Refining a helical minibinder for a Nocardia protein

The surface this binder covers on its target, a SnoaL-like domain-containing protein from Nocardia, runs from a helix bearing charged side chains across strands rich in aromatic rings. The binder, 86 residues long, lays two helices over it. All structures and outcomes here are computer predictions, and none has been measured.

Target sequence: MDRVTFEDYLTRHNAGDYRGLAETYFHAEIDIEVSGGVVAHGRDAALTWLATAATQVASTLFAYDLEFDPNGLEVWADLYEWAESRDAGESPFTGPMHPGQIRLTPLRAHYILRGGRFGCIVVERADGPVEIDKPDPTGRENTSVTAPGSARRWSSARNTARTEP

Starting binder: NKEELEELMEELKEKIREISKKFRELVEEIMEAAKKLKDNDDDDDDSEEYAKKIAELMEKIAELVLEKRKIAREYMEAVKEIKEEQ

Here is the predicted structure of the unmutated complex.
């Protein structure tokens, strides 16, 4: 797999073309793991998982940095998810969201190919800027900084833990 | 007609790359501002300045997200049209 082909994969995700994505890029026996938990096994389950999540949360992926295995069998991706939730919902990659929440989350993803398709995808939250809520309508700093993952200050993630419930 | 759609797809791919490059630049600015915020005391004027900068950068990213989604949908409509002509 090369950069051009991986960018096509991301474009399909960002267009909401989850059927085309699964048919083109997912191995029939694909395993998808997010944050240490298996979220899907098999192409149909992976498609259902993505499509179901998309009814609740609009997820847009940006590639920040990509590393390709010399044999074209693996991709290591530093991604960002921009997630928007109109109602209460769950992002496929970063979990529960409040109504009206916008969240920018650094992700680290590892893609392993089988027969020219993704056979395994492992997604984790990465260290980096904390989650960011919608701008405060009062015009003050991020007053929602007490939310999990968007600590009072961007530099305070260590003291509040990134994913602390 | 097919050739025109393929040219459109290449133009849309180029626009997506341009947006991704701009997104990278904005994220790097956010990371730099967040680092400076971490290095300062919470209640000084510099900390508030960096927090405001991060909020402004997030608004710019929101605009890029809207444009990226629009272009991605246009790309997929072109893909769909090429398949229907086969």
């Amino acid at each position: 797999m090369d950069r051009v082909t991986f960018e096509d994969y991301l474009t399909r995700h960002n267009a909401g073309d989850y059927r085309g994505l699964a048919e083109t890029y997912f191995h029939a026996e694909i395993d998808i793991e997010v944050s240490g938990g298996v979220v899907a096994h098999g192409r149909d389950a992976a498609l259902t998982w993505l499509a179901t999540a998309a009814t609740q949360v609009a997820s847009t992926l940006f590639a920040y940095d990509l590393e390709f295995d010399p044999n074209g069998l693996e991709v290591w991706a530093d991604l960002y998810e921009w997630a928007e939730s109109r109602d209460a919902g769950e992002s496929p990659f970063t979990g529960p969201m409040h109504p009206g929440q916008i969240r920018l989350t650094p992700l680290r993803a590892h893609y392993i190919l089988r027969g020219g398709r993704f056979g395994c995808i492992v997604v984790e939250r990465a260290d980096g800027p904390v989650e960011i809520d919608k701008p405060d309508p009062t015009g003050r700093e991020n007053t929602s900084v007490t939310a999990p993952g968007s600590a009072r200050r961007w530099s305070s993630a260590r003291n509040t833990a990134r994913t602390e419930p | 007609n097919k050739e025109e759609l393929e040219e459109l797809m290449e133009e849309l791919k180029e626009k997506i790359r341009e947006i991704s490059k701009k997104f990278r630049e904005l994220v790097e600015e956010i990371m730099e501002a967040a680092k400076k915020l971490k290095d300062n005391d919470d209640d000084d004027d510099d900390s508030e300045e960096y927090a405001k900068k991060i909020a402004e950068l997030m608004e710019k990213i929101a605009e890029l997200v809207l444009e990226k989604r629009k272009i991605a949908r246009e790309y997929m409509e072109a893909v769909k049209e090429i398949k229907e002509e086969q």

Each variant changes the binder and is compared with the reference, the best design so far.

Problem: The binder's Val65, in its second helix, rests against the target's Thr60, Phe62 and Trp82. Does Val65Trp give better predicted affinity than the reference has?

Solution: No, far poorer. The binder adopts a different pose, with the tryptophan against target Ala58 and Trp82. The large ring probably cannot fit where valine sits.

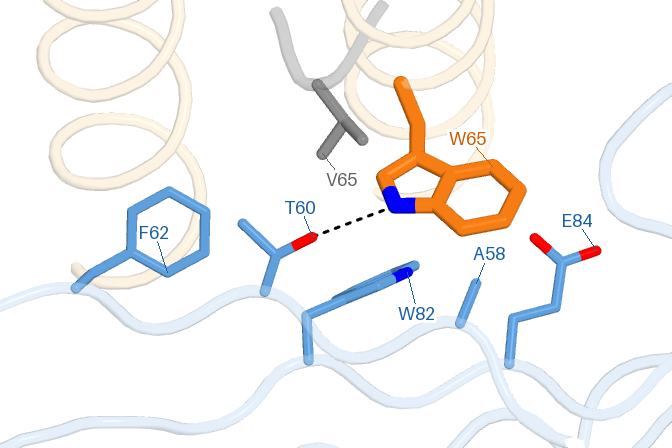
Val65Trp near target Thr60, Phe62 and Trp82, with the old side chain gray, the new one orange and target residues blue. Only one of the repeated predictions is pictured each time, with dashes for its possible hydrogen bonds; the text counts only contacts that most of the models share.

Problem: Further along that helix, Ala72 lies against the target's Asn14 and Ala15. Is the target predicted to be bound less tightly after Ala72Asn?

Solution: Yes, less tightly. Asparagine hydrogen-bonds to the Asn14 backbone and still meets Ala15, but the binder loses contacts with target Thr60 and Arg12. The larger side chain may push its neighbors out of place.

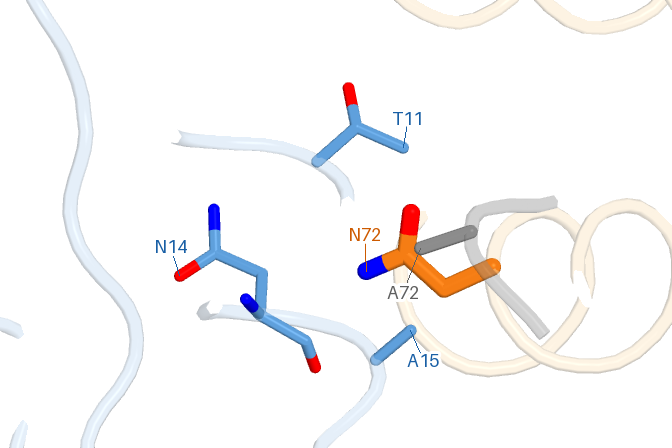
Ala72Asn beside target Thr11, Asn14 and Ala15.

Problem: In the second helix, Met58 touches the target's Trp82, Leu104 and Ile132, and Arg69 hydrogen-bonds to target Thr60. Where does the Met58Lys, Arg69Trp variant land relative to the reference?

Solution: Far below it in the predictions, with no reliable placement on the target. A charge among greasy residues and a lost hydrogen bond are both plausible causes, but cannot be separated.

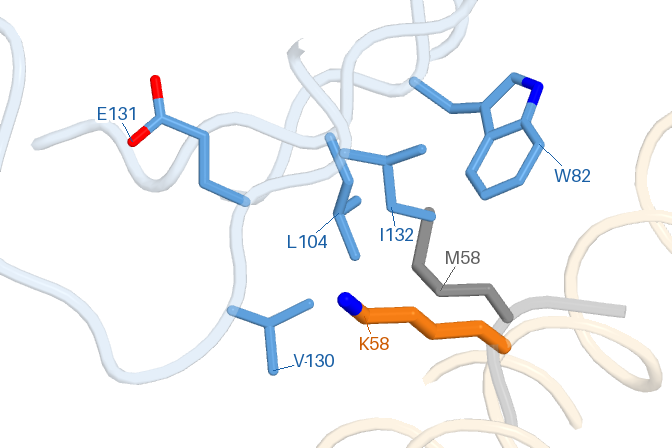
Met58Lys near target Trp82, Leu104 and Ile132.

Problem: In the first helix, Phe23 nestles against the target's Phe62, Tyr80 and Leu104, while Lys38 has no lasting contact. Do Phe23Tyr and Lys38Leu together improve predicted affinity?

Solution: No, it is far poorer, and the pose is uncertain. Burying a hydroxyl in a hydrophobic patch could be costly, though neither change is tested alone.

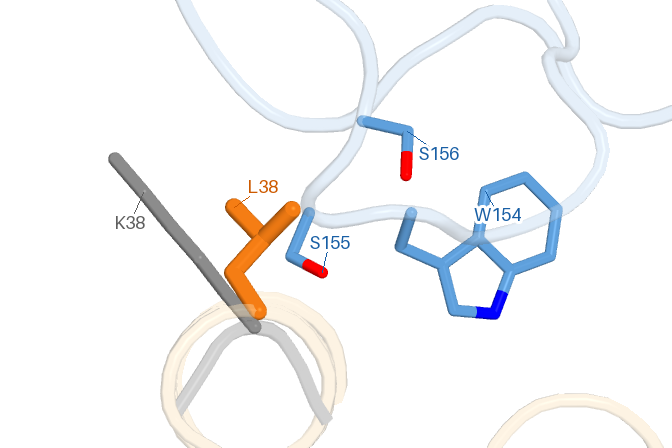
Lys38Leu, laid onto the earlier pose, near target Trp154, Ser155 and Ser156.

Problem: Lys13, in the first helix, makes no persistent contact with the target. Does Lys13Arg loosen the modelled binding?

Solution: No, it tightens it, and this variant becomes the reference. Arginine finds no persistent partner either, so the contacts do not explain the gain.

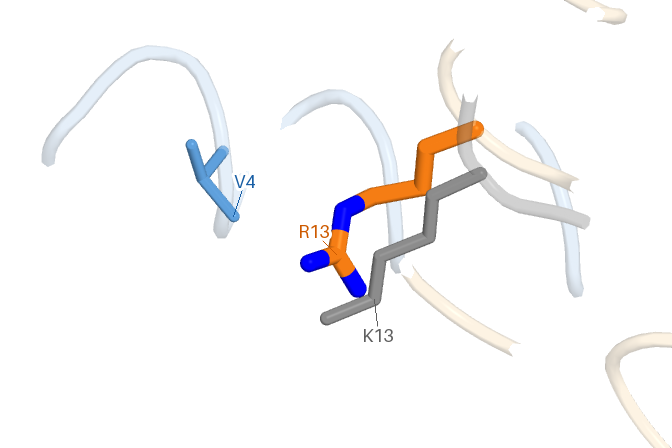
Lys13Arg near target Val4.

Problem: Ala34, in the first helix, touches the target's Ala147 and Pro148. Where does the Ala34His variant land?

Solution: On par with the reference in predicted binding, so it is not kept. Histidine leans on target Val130 instead, apparently an even trade.

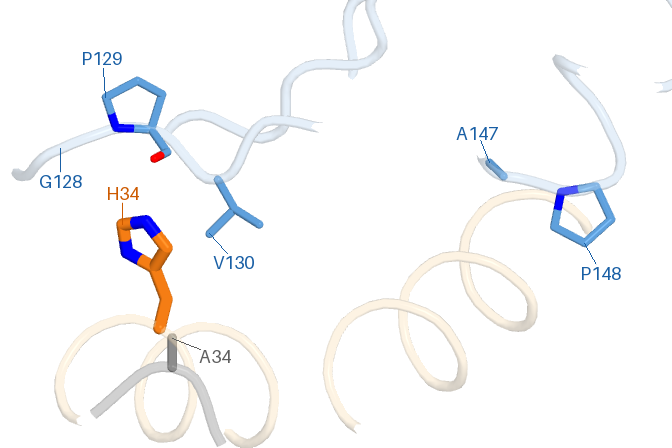
Ala34His among target Val130, Ala147 and Pro148.

Problem: Glu56, in the second helix, has no regular partner on the target. Does Glu56Ser give better predicted affinity?

Solution: No, about equal, and the reference stands. Serine also stays out of contact, so this charge seems to matter little.

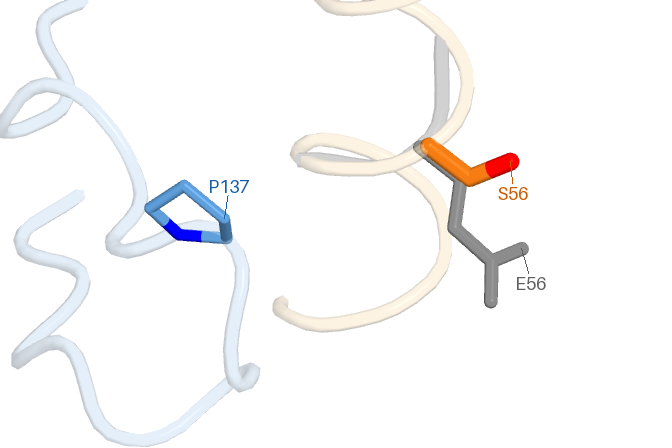
Glu56Ser near target Pro137.

Problem: Tyr75, late in the second helix, hydrogen-bonds to the target's Asp8 and lies against its Thr11. Is binding expected to be less tight after Tyr75Glu?

Solution: Yes, much less tight. Glutamate puts a negative charge beside Asp8, and repulsion probably compounds the loss of the ring. The salt bridge from binder Arg17 to target Glu7 also goes, as does Ala72's contact with target Asn14.

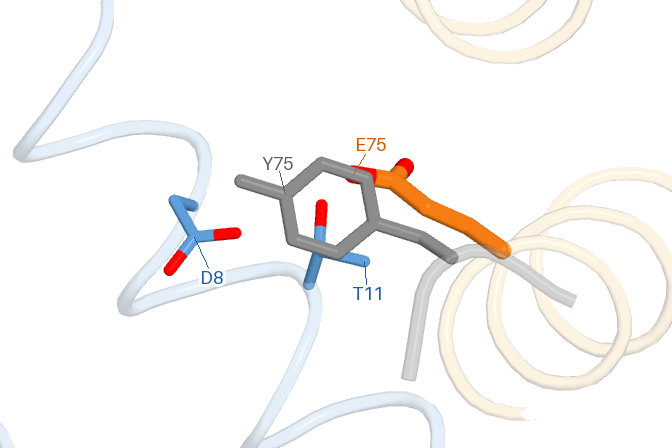
Tyr75Glu beside target Asp8 and Thr11.

Problem: In the current reference, the binder's Lys38 only grazes the target from Ala147 to Ser150. Where does the Lys38Gly variant land?

Solution: On par in the predictions, and it is set aside. Glycine makes no lasting contact, which suggests that the lysine contributes little.

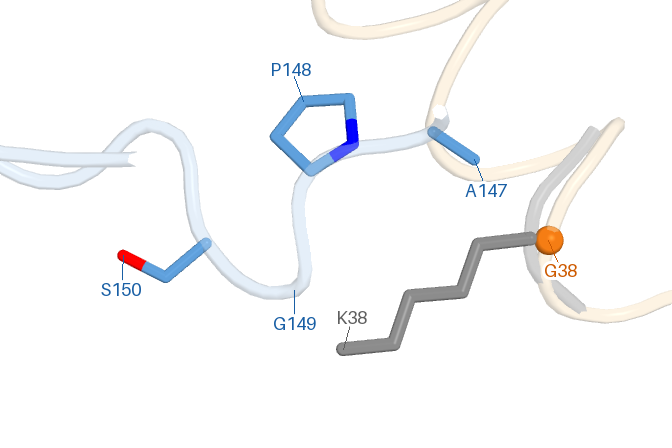
Lys38Gly near target Ala147, Pro148, Gly149 and Ser150.

Problem: The binder's Arg69 now hydrogen-bonds to target Thr60 and the Ser59 backbone, while Tyr75 engages target Asp8 and Thr11. Do Arg69Val and Tyr75Arg together raise predicted affinity?

Solution: No, it falls sharply. Arg75 forms a salt bridge with Asp8 but gives up Thr11, and Val69 merely brushes target Asn14 and Thr60. The new charge pair seems unable to offset what is lost, though either change could be responsible.

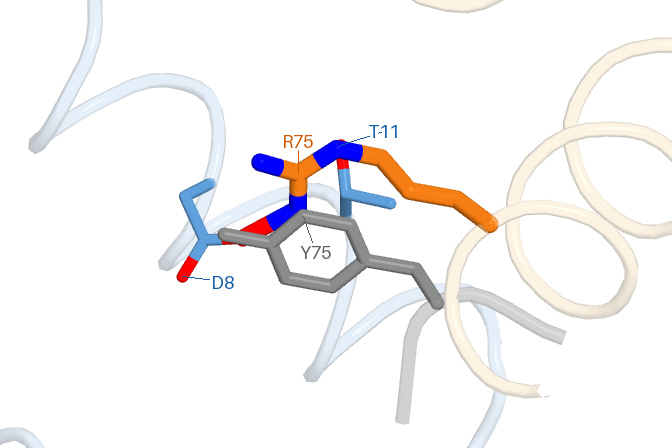
Tyr75Arg beside target Asp8 and Thr11.

Problem: With Arg69Asn alone, a shorter polar side chain replaces the one bonded to target Ser59 and Thr60. Is the target predicted to be held less tightly?

Solution: Yes, far less tightly. The pose shifts, asparagine settles against target Thr11, and binder Arg73 leaves target Ala15. Arginine's reach and hydrogen-bond donors probably anchor this helix, consistent with the other variants that replace it.

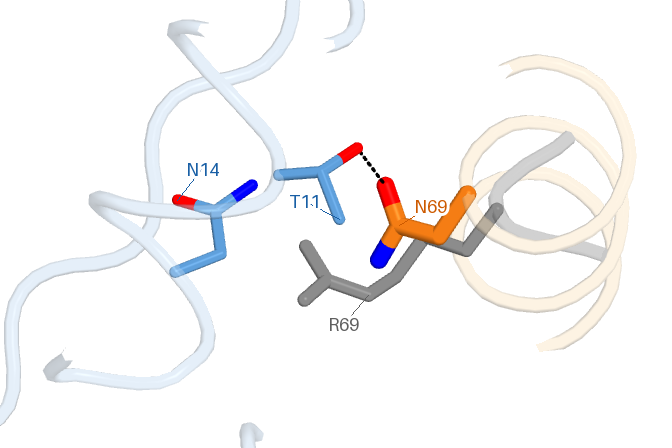
Arg69Asn near target Thr11 and Asn14, with the old binder laid onto the new pose.

Problem: The binder's Val65 sits on target Thr60, Phe62 and Trp82, a turn from Arg69 and its bonds to Ser59 and Thr60. Where does the Val65Ser, Arg69Asn variant land?

Solution: Far below the reference in predicted binding, without a trustworthy pose. Serine offers less hydrophobic surface, but Arg69Asn is already very costly alone, so serine's share is unknown.

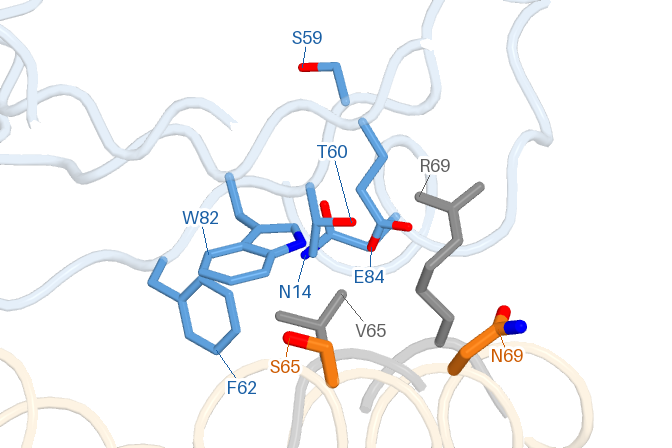
Val65Ser and Arg69Asn, laid onto the earlier pose, near target Ser59, Thr60, Phe62 and Trp82.

Problem: Ile16, in the first helix, just skims the target's Thr11. Does Ile16Arg give better predicted affinity?

Solution: Yes, better, and it joins Lys13Arg in the new reference. Arg16 forms salt bridges with target Glu7 and Asp8, and hydrogen-bonds to Thr11 and the Glu7 backbone. A long, positive side chain likely suits this acidic patch. Binder Arg13 and Arg24 also pair with target Asp8 and Asp65, respectively. The gain comes even though Arg17 loses target Glu7, Arg69 loses Ser59, Ala34 leaves Pro148, and binder Lys83 nears the like-charged target Arg12.

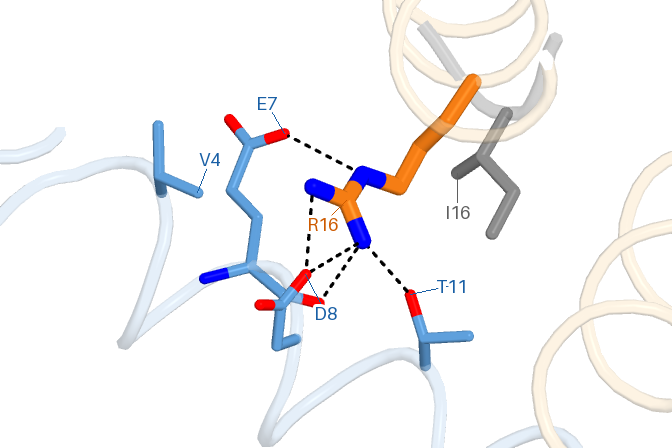
Ile16Arg beside target Glu7, Asp8 and Thr11.

Problem: The binder's Ala34 now has only slight contact with target Val130, and Met76, in the second helix, rests on target Arg12. Do Ala34His and Met76Val weaken the modelled binding?

Solution: No, they strengthen it, and both enter the reference. His34 takes up contact with Val130 as binder Ile30 loses it, while Val76 meets target Arg12, Ala15 and Asp17. Compact valine may fit more snugly. Ala34His made little difference earlier, but on another reference, so neither change can claim the credit.

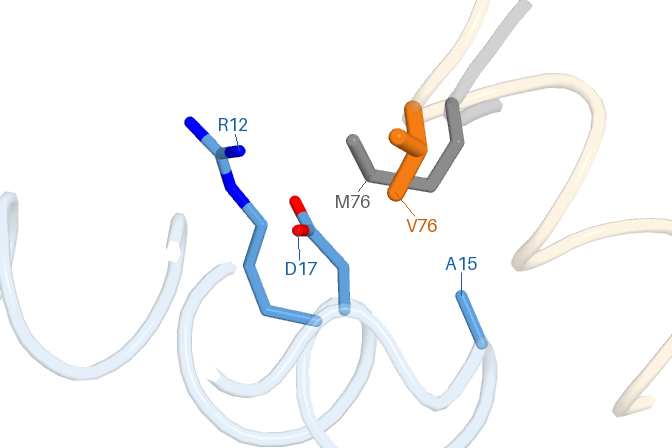
Met76Val beside target Arg12, Ala15 and Asp17.

Problem: Arg24, in the first helix, lies against the target's Tyr64 and hydrogen-bonds to its backbone. Where does the Arg24Asn variant land?

Solution: On par in predicted binding, leaving the reference unchanged. Asparagine keeps both interactions, so the charge appears dispensable.

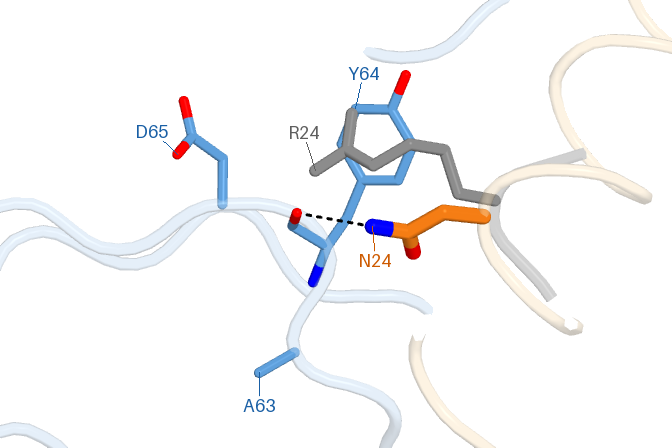
Arg24Asn near target Ala63, Tyr64 and Asp65.

The best design overall carries Lys13Arg, Ile16Arg, Ala34His and Met76Val. It is predicted to bind far better than the starting design, with a confidently modelled interface.

Final binder: NKEELEELMEELREKRREISKKFRELVEEIMEAHKKLKDNDDDDDDSEEYAKKIAELMEKIAELVLEKRKIAREYVEAVKEIKEEQ

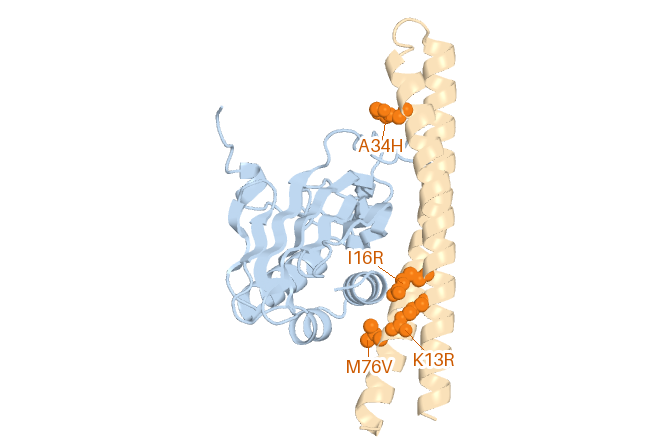
The final complex, with the target pale blue, the binder pale orange and side chains that differ from the start as orange spheres.

Against this target, the predictions favor a hydrophobic center, with binder Phe23, Val27, Met58, Ile61, Ala62 and Val65 covering the patch around target Phe62, Tyr80, Trp82 and Leu104. Beside it, they favor Arg69 reaching target Ser59 and Thr60, and a small side chain at binder position 72. Along the target's helix, they favor arginines at binder positions 13 and 16 near Glu7 and Asp8, and Tyr75 against Asp8 and Thr11. Val76 and His34 are supported as a pair, while binder positions 24, 38 and 56 tolerate the changes tried singly.

The predictions argue against a bulky ring at binder position 65, a larger polar group at 72, a negative charge at 75 and replacing Arg69. Adding polar or charged groups to the hydrophobic center also looks risky, though that evidence comes only from paired changes.